# Mutating an antibody Fv against a META domain-containing protein

The surface covered by the binder was a patchwork of strands, loops and a short stretch of helix on a META domain-containing protein from Hyphomicrobium.

Target sequence: MTDITWLAEDIEGRGVVDNVASTFRIDASGKLSGAGGCNRISGTAKIAGEKIAIAPPATTRMMCPPAVMDQEQKFLGALTRARSYKLEGSILRLQGEDGAELLRLVKSD

Starting Fv: VH: EVQLQQSGAELVRPGASVKLSCTASGFSITVLYMHWVKQRPEQGLEWIGRISRRLSSAEYDPSFQGKATITADTSSNTAYLELSSLTSEDTAVYYCTRMSVGEPHALRYWGQGTSVTVSS VL: DIQMTQSPASLSASVGETVTITCRASGNIYNLLAWYQQKQGKSPQLLVYNANTLADGVPSRFSGSGSGTQYSLKINSLQPEDFGSYYCQHGDVSGKYTFGGGTKLEVK

Computed backbone of the complex, before any changes:
Amino acid sequence: MTDITWLAEDIEGRGVVDNVASTFRIDASGKLSGAGGCNRISGTAKIAGEKIAIAPPATTRMMCPPAVMDQEQKFLGALTRARSYKLEGSILRLQGEDGAELLRLVKSD
Amino acid sequence: EVQLQQSGAELVRPGASVKLSCTASGFSITVLYMHWVKQRPEQGLEWIGRISRRLSSAEYDPSFQGKATITADTSSNTAYLELSSLTSEDTAVYYCTRMSVGEPHALRYWGQGTSVTVSS
Amino acid sequence: DIQMTQSPASLSASVGETVTITCRASGNIYNLLAWYQQKQGKSPQLLVYNANTLADGVPSRFSGSGSGTQYSLKINSLQPEDFGSYYCQHGDVSGKYTFGGGTKLEVK
């Protein structure tokens, strides 16, 4: 799942705003980069087997319209709550501690 | 890589209609809009409208309502721009364009442009 | 709807000079502003997005700044290849986009 840019198609069953890209990429060293929708994000992730932990990402401080800010906040919250993942072809699913799906993402690179 | 390939130049008569195409190749992403932009000779860029390929719904700048119709074929990753009731004001280069996932609300990918010439 | 007012419409400058082009939005656009360069006969090329983030491959002599309703593109130490047309653009979350009127940058 590393060295791939992942684009969110669904956040906690609510879909995404059309044309607002929420993305992340985790490199081989565990560095995370991407976009929340409005702001660039950066941080670290630990991946072990099916388990994943993402430290709360740092963001730039730009202001965007409310719908974009809302999606960004929900995306970042889902990233920090993720505990495991499933990779099914070109689809990546992140689950929380209770096994609930937090994000469904597709390859975008 | 993402590429936008546009249909060829058009020479058309006043009052006619023309339908231009733009086919995306590379990674197909349904979340992002496809946009159309007009540029008259020696003039600036004018946003015509955009289509959500996922919803097959279009939005237009008010100045293009009734002039432009944007459609998409979701199976072929192609967007279309139809221009009706052509006049000399419609002589322009028409670009299709879209954003990349890493550069929000900006137009990274541009087609090569399609020249439309309306002559009497 | 947001309207973009770009100034100046044309600008003459010499190689090595520093120039600034401005765009004013009719309302707060939340830094959702991009800048483009267009050479004659070519498609526009993205220079800056999110008001101040340089697109990949763009020389560091280009920089964007601003917030709220006022935005600028600065080109330090003009090179021969920098002459051409420049456009600002705003795009909102609904995908409605607006271009500024453009600035033609010509060699003096």
């Amino acid at each position: 799942m590393t060295d791939i840019t992942w684009l969110a198609e669904d956040i906690e069953g609510r879909g995404v705003v059309d044309n607002v890209a929420s993305t992340f990429r985790i490199d081989a060293s565990g560095k995370l980069s991407g976009a929340g929708g409005c702001n660039r994000i950066s941080g670290t992730a630990k991946i072990a087997g099916e388990k994943i932990a993402i430290a709360p990402p740092a963001t730039t401080r730009m202001m965007c319209p409310p719908a974009v800010m809302d999606q960004e906040q929900k995306f970042l919250g889902a990233l920090t709550r993720a505990r495991s993942y499933k990779l099914e072809g070109s689809i990546l699913r992140l689950q929380g501690e209770d096994g609930a799906e937090l994000l469904r993402l597709v390859k975008s690179d | 890589e993402v590429q936008l390939q546009q249909s060829g130049a058009e020479l058309v008569r006043p009052g006619a209609s023309v339908k231009l195409s733009c086919t995306a190749s590379g990674f197909s992403i349904t979340v992002l809009y496809m946009h159309w932009v007009k540029q008259r000779p020696e003039q600036g860029l004018e946003w015509i409208g955009r289509i959500s390929r996922r919803l097959s719904s279009a939005e237009y700048d008010p100045s293009f309502q009734g002039k432009a119709t944007i459609t998409a074929d979701t199976s072929s990753n192609t967007a279309y721009l139809e221009l009706s009731s052509l006049t000399s004001e419609d002589t322009a280069v028409y670009y299709c364009t879209r954003m990349s996932v890493g550069e929000p609300h900006a137009l990274r990918y541009w087609g090569q442009g399609t020249s439309v010439t309306v002559s009497s | 709807d947001i309207q973009m007012t770009q100034s100046p419409a044309s600008l003459s400058a010499s190689v090595g000079e520093t120039v600034t082009i401005t765009c004013r939005a009719s309302g707060n656009i939340y830094n959702l502003l991009a800048w483009y360069q267009q050479k004659q006969g070519k498609s526009p090329q993205l220079l800056v997005y999110n008001a101040n983030t340089l697109a990949d491959g763009v020389p560091s002599r280009f920089s964007g700044s601003g917030s709220g309703t006022q935005y600028s593109l600065k080109i330090n130490s003009l090179q021969p290849e920098d002459f051409g047309s420049y456009y600002c653009q705003h795009g909102d979350v609904s995908g409605k986009y607006t271009f500024g009127g453009g600035t033609k940058l010509e060699v003096k």

All structures and outcomes were computed predictions, not laboratory measurements. The prefixes H: and L: mark the binder's heavy and light chains; unprefixed residues belong to the target. Numbering is sequential along each chain.

Each round modified the best design so far, called the template, and only improvements were carried forward. The starting Fv could not be placed reliably on the target.

## Round 1: H:p.Gly102Leu + L:p.Val93Gln

Predicted affinity increased following these mutations. In CDR-H3, H:Leu102 lay against Gly34, whose missing side chain probably left room for it. In CDR-L3, L:Gln93 touched Val17, Pro65 and Val68 and made a backbone hydrogen bond to Asn19. Both entered the template, their separate contributions unknown.

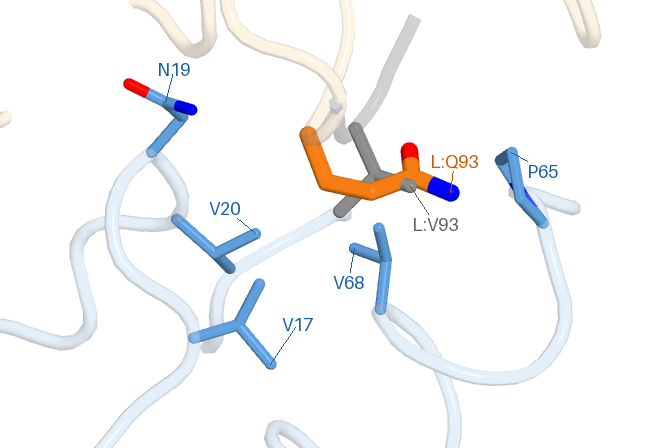
L:p.Val93Gln near Val17, Asn19, Pro65 and Val68, with the old side chain gray, the new orange and target residues blue. Dashes in these pictures mark polar contacts in a single prediction; the text follows the consensus of the predictions, so the two can differ.

## Round 2: H:p.Arg98Asn + H:p.Val101Thr + H:p.Leu102Ile

Three CDR-H3 residues were changed, and the outcome was a steep decline in predicted binding. H:Val101 had touched Thr23 and H:Leu102 Gly34, while H:Arg98 had no lasting target contact. The variant had no reliable placement, leaving the cause unresolved.

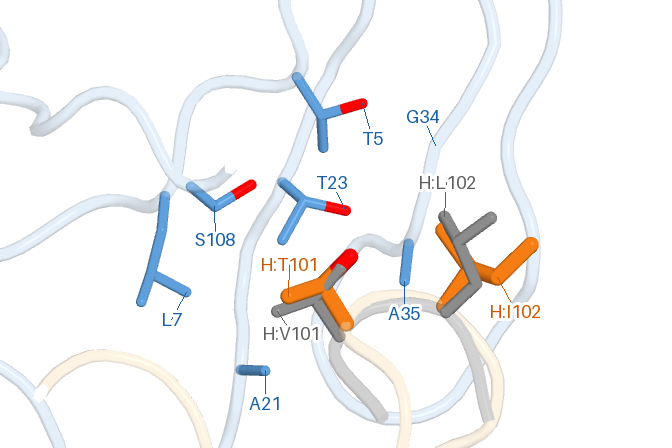
H:p.Val101Thr + H:p.Leu102Ile near Thr23 and Gly34.

## Round 3: H:p.Arg98Asp

This mutation was predicted to give a much worse binder. The Fv no longer docked convincingly, which direct contacts did not explain. Reversing the charge at the base of CDR-H3 may have disturbed the loop's shape.

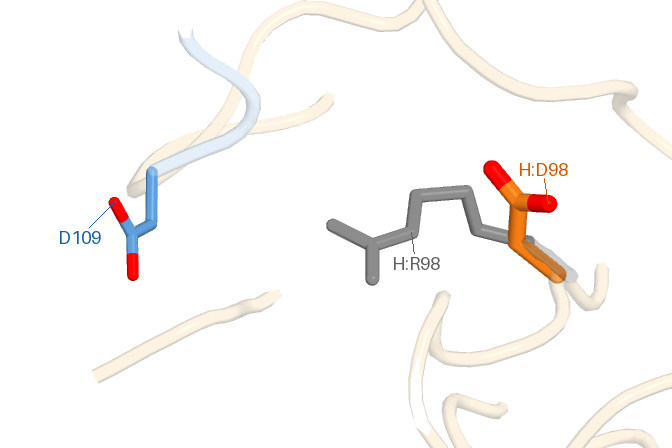
H:p.Arg98Asp shown with Asp109.

## Round 4: L:p.Asn31Tyr + L:p.Gln93His

Once these mutations were made, the modelled interaction was severely undermined. L:Asn31 had rested on Met62, and L:Gln93 on Val17, Pro65 and Val68. No dependable orientation remained; either new ring might have fitted poorly.

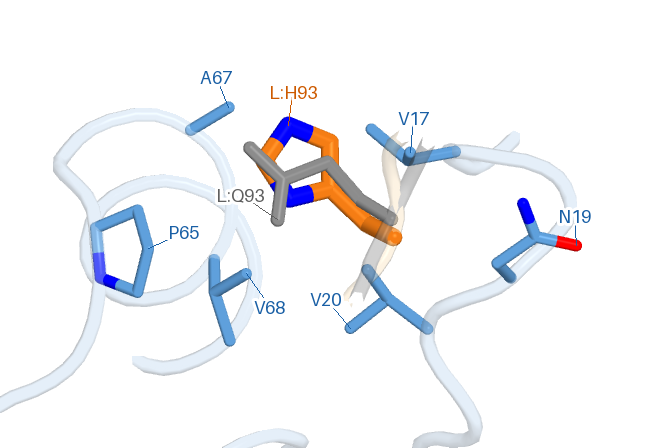
L:p.Gln93His near Val17, Pro65 and Val68.

## Round 5: H:p.Leu102Trp + H:p.His105Thr + L:p.Gln93Tyr

Expected affinity decreased sharply following this combination, and placement became uncertain. H:His105 had touched Val20 and hydrogen-bonded to the Asn19 backbone. Shortening it could have been responsible, as could adding bulk opposite Gly34 or Pro65.

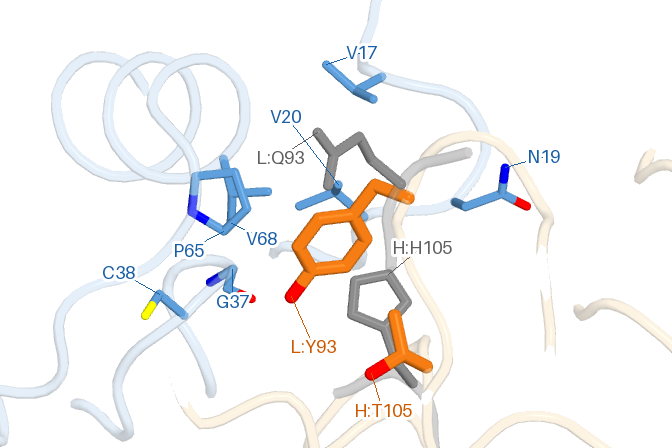
L:p.Gln93Tyr + H:p.His105Thr, overlaid on the earlier pose, near Asn19, Val20 and Val68.

## Round 6: H:p.Tyr33Ser + H:p.Val101Pro

Two heavy-chain residues were replaced, and predicted binding declined greatly. H:Tyr33 had only grazed Asp18 and Asn19, while H:Val101 had met Thr23. Without a trustworthy complex, losing the ring could not be separated from stiffening the loop.

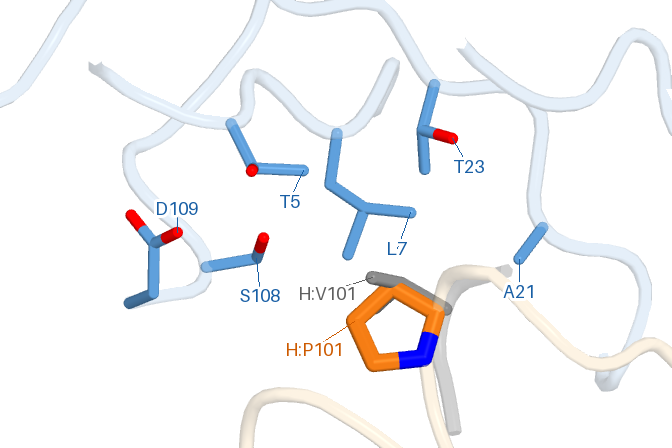
H:p.Val101Pro near Ala21 and Thr23.

## Round 7: H:p.His105Phe

This mutation gave a much better predicted binder and joined the template. Phenylalanine gave up histidine's hydrogen bond to the Asn19 backbone, kept the Val20 contact and reached Val68. The two valines apparently suited a nonpolar ring better than a polar one.

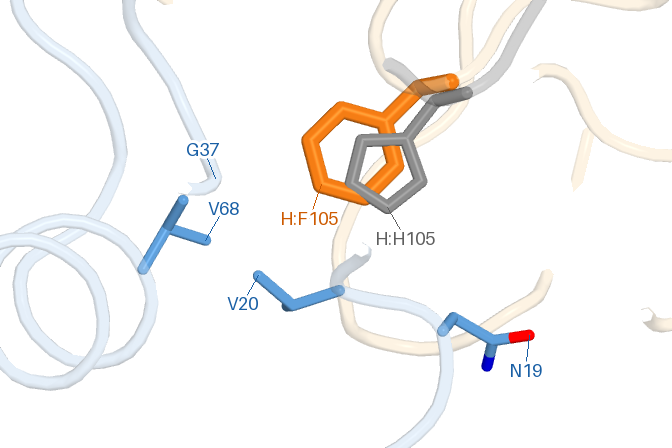
H:p.His105Phe near Asn19, Val20 and Val68.

## Round 8: H:p.Leu102Met + L:p.Thr53Ala

Once this pair was introduced, the modelled interaction stayed about as strong as the template's. H:Met102 extended the Gly34 contact to Ala35 and Arg40, and L:Ala53 brushed Met62. H:Glu103 also gained a salt bridge with Arg40. The extra contacts brought no clear benefit, and neither mutation was kept.

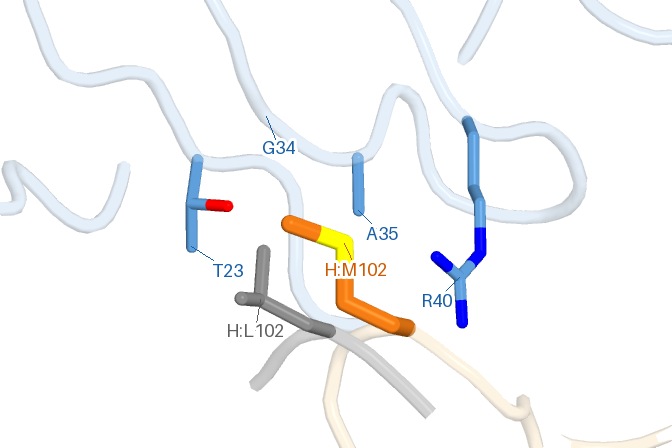
H:p.Leu102Met near Gly34, Ala35 and Arg40.

## Round 9: H:p.Arg53Asp

Predicted affinity decreased following this CDR-H2 mutation. H:Arg53 had lain against Leu7 and hydrogen-bonded to the Ala8 backbone. Aspartate held neither contact, probably because it was too short and could not donate that bond.

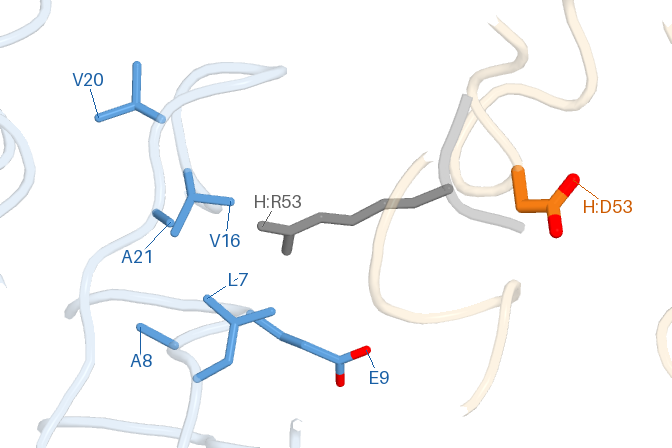
H:p.Arg53Asp near Leu7, Ala8 and Glu9.

## Round 10: H:p.Arg50Thr + H:p.Phe105Ser + L:p.Tyr30Ser

Three side chains were shortened, with a large predicted decline in binding. H:Arg50 had formed a salt bridge with Asp18 and a hydrogen bond to Asn19. H:Phe105 had covered Val20 and Val68, and L:Tyr30 had covered Met63, Cys64 and Pro65. Removing so much interface plausibly explained why docking became unreliable.

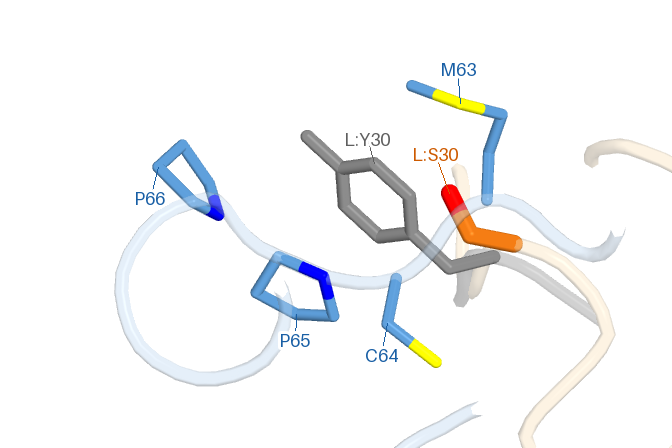
L:p.Tyr30Ser, overlaid on the earlier pose, near Met63, Cys64 and Pro65.

## Round 11: H:p.Ser52Asn + H:p.Pro104Asn + L:p.Gly91Ser

This combination was predicted to bind better and became the template. H:Pro104 had skimmed Gly37 and Cys38, whereas H:Asn104 hydrogen-bonded to the backbones of Ala21 and Gly37. L:Ser91 added a hydrogen bond to Asn19, and H:Asn52, like its predecessor, made no lasting contact. The new polar bonds were a likely cause, although no mutation was tested alone.

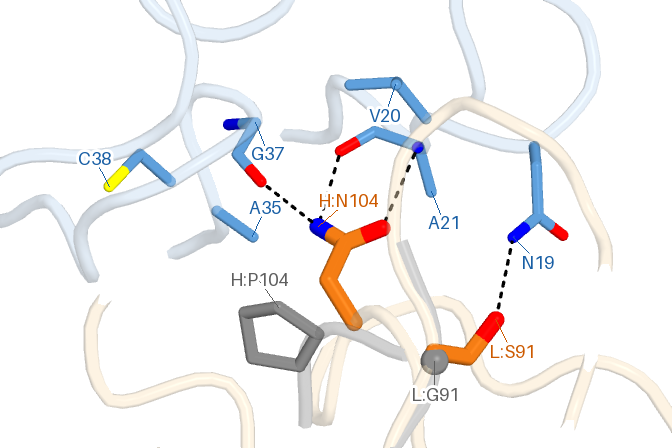
H:p.Pro104Asn + L:p.Gly91Ser near Asn19, Ala21 and Gly37.

## Round 12: H:p.Val31Ile + H:p.Val101Pro

With these mutations made, predicted binding was roughly preserved, and the template stood. H:Ile31 kept Val106 and added Ser108. H:Pro101 traded Ala21 for Thr5 and Ser108, retaining the backbone hydrogen bond to Thr23. This tolerance of proline cast suspicion on H:p.Tyr33Ser in round 6, though the template had since changed.

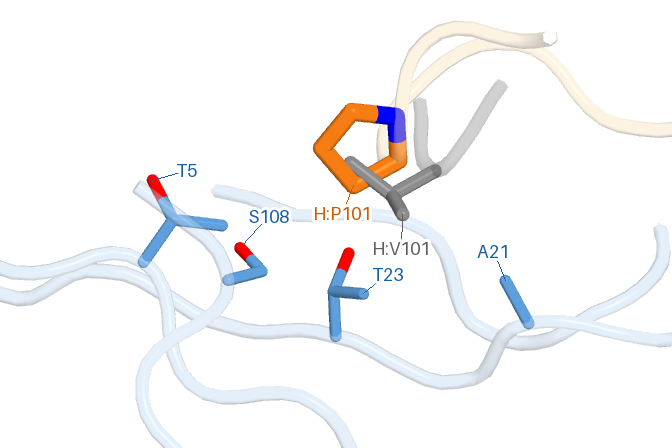
H:p.Val101Pro near Thr5, Thr23 and Ser108.

## Round 13: L:p.Tyr30Phe + L:p.Gln93Phe

Computed affinity fell steeply following this pair. L:Phe30 kept Pro65 but lost Cys64, while L:Phe93 added Val17 and Val20 to the Pro65 and Val68 contacts. The Fv shifted, losing packing against Asp18, Asn19 and Ala21, which perhaps outweighed the added hydrophobic contact.

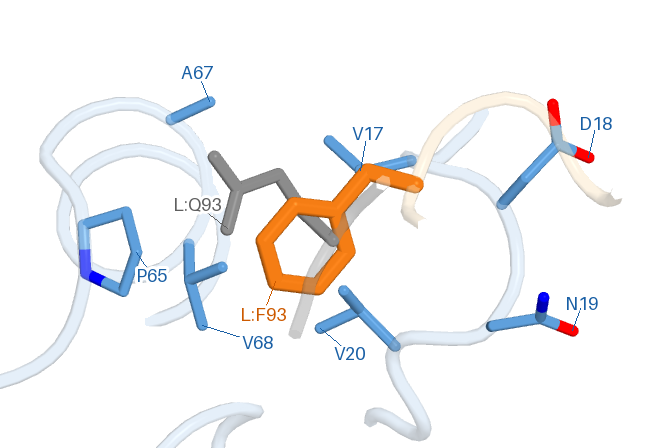
L:p.Gln93Phe near Val17, Val20, Pro65 and Val68.

## Round 14: H:p.Phe27Ile + H:p.Tyr33Val + L:p.Tyr30Asn

Three aromatic residues were replaced, and the predicted outcome was a large decline. H:Ile27 grazed Ser108 as phenylalanine had. H:Val33 lacked tyrosine's hydrogen bond to Asp18, L:Asn30 lost Cys64, and H:Arg50 released Asn19. The two tyrosine replacements therefore seemed the likelier causes.

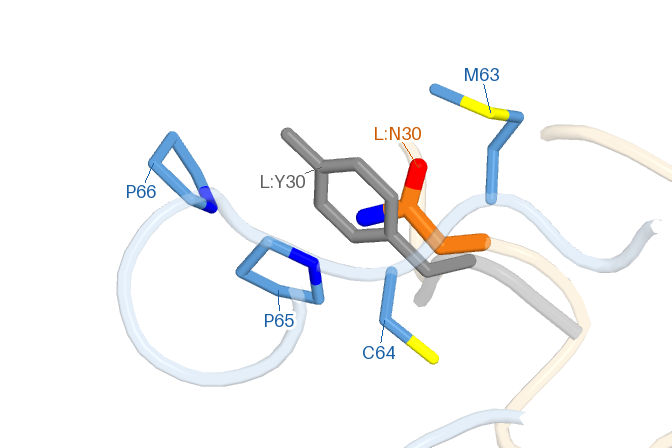
L:p.Tyr30Asn near Cys64 and Pro65.

## Round 15: H:p.Val31Ile + H:p.Leu102Asp

This pair was expected to bind far worse. H:Ile31 exchanged Val106 for Ser108, and H:Asp102 left Gly34, only brushing Thr23 and Ala35. Since the isoleucine had been tolerated in round 12, placing a charge where leucine had packed was the more probable fault.

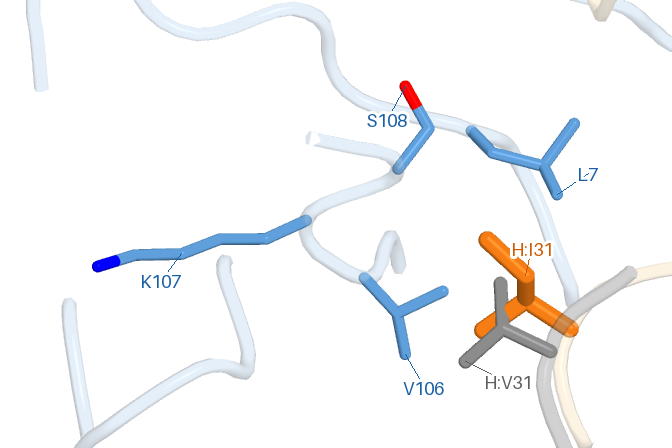
H:p.Val31Ile near Val106 and Ser108.

## Round 16: H:p.Phe27Tyr + H:p.Tyr33His + L:p.Leu32Asp

Once these mutations were made, the modelled interaction was greatly weakened, with no credible placement. H:Phe27 had scarcely reached Ser108, but H:Tyr33 had bonded to Asp18 and L:Leu32 had rested on Pro65. A carboxylate against that nonpolar ring was one possible cause.

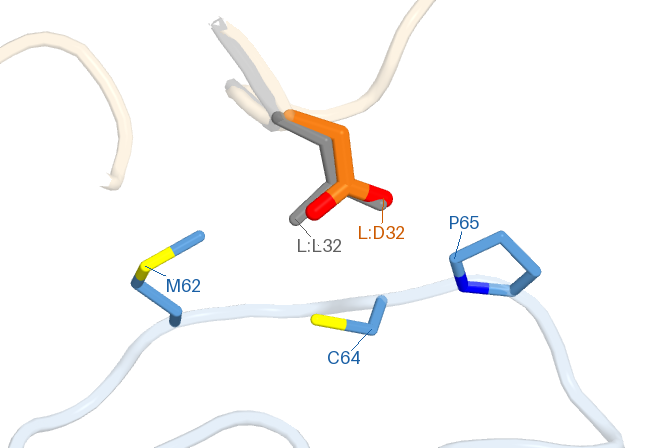
L:p.Leu32Asp, overlaid on the earlier pose, near Met62, Cys64 and Pro65.

## Round 17: H:p.Val31Lys + H:p.Tyr33His + L:p.Tyr49Phe

Predicted affinity decreased following this combination. H:Lys31 swapped packing against Val106 for a hydrogen bond to the Lys107 backbone, and H:His33 bonded to Asn19 instead of Asp18. Lacking the hydroxyl, L:Phe49 lost the bond to Arg40. New salt bridges to Glu9 and Asp18 apparently did not compensate.

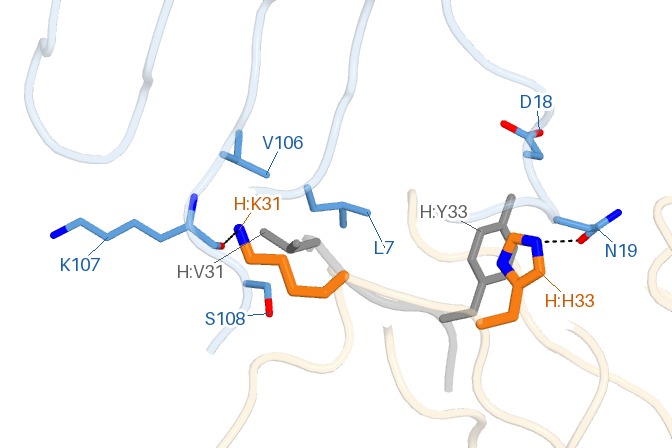
H:p.Val31Lys + H:p.Tyr33His near Asp18, Asn19, Val106 and Lys107.

## Round 18: L:p.Tyr49Ala + L:p.Gly95Leu

Two light-chain residues were changed, and predicted binding declined sharply. Framework residue L:Ala49 no longer reached Arg40. L:Leu95 pressed against Asn19, which glycine had only skimmed, and L:Ser91 lost its hydrogen bond there. Either the missing tyrosine or crowding around Asn19 could have contributed.

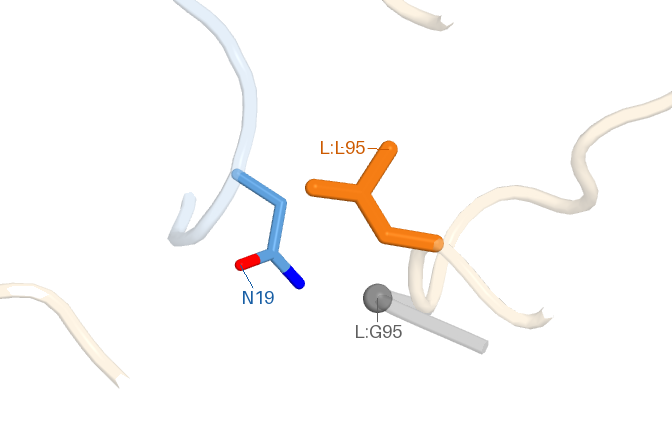
L:p.Gly95Leu beside Asn19.

## The resulting design

The best design was the round 11 template, predicted to bind far better than the starting Fv. It carried H:p.Ser52Asn + H:p.Gly102Leu + H:p.Pro104Asn + H:p.His105Phe + L:p.Gly91Ser + L:p.Val93Gln.

Final Fv: VH: EVQLQQSGAELVRPGASVKLSCTASGFSITVLYMHWVKQRPEQGLEWIGRINRRLSSAEYDPSFQGKATITADTSSNTAYLELSSLTSEDTAVYYCTRMSVLENFALRYWGQGTSVTVSS VL: DIQMTQSPASLSASVGETVTITCRASGNIYNLLAWYQQKQGKSPQLLVYNANTLADGVPSRFSGSGSGTQYSLKINSLQPEDFGSYYCQHSDQSGKYTFGGGTKLEVK

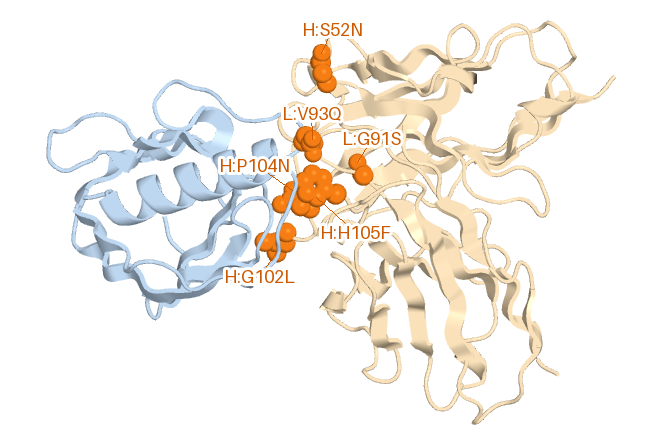
The final complex, with the target pale blue, the binder pale orange and side chains differing from the start as orange spheres.

## What the target wanted from a binder

The predictions favored nonpolar side chains at nonpolar sites. The clearest case was H:Phe105 against Val20 and Val68. Evidence from combined mutations supported H:Leu102, or methionine there, over Gly34, and L:Tyr30, L:Leu32 and the polar but flexible L:Gln93 around Pro65.

They also favored hydrogen-bonding partners for the target's polar groups: H:Arg50, L:Ser91, L:Tyr97 and the L:Asp92 backbone around Asn19, H:Tyr33 at Asp18, H:Asn104 at the Ala21 and Gly37 backbones, and L:Tyr49 at Arg40.

Aspartate in place of H:Arg53 or H:Arg98 was disfavored even alone. Combinations fared poorly when they put aspartate in place of H:Leu102 or L:Leu32, exchanged L:Gln93 for an aromatic ring, or replaced H:Tyr33, L:Tyr30 or L:Tyr49. Matching each site's chemistry appeared to matter more than simply adding contacts.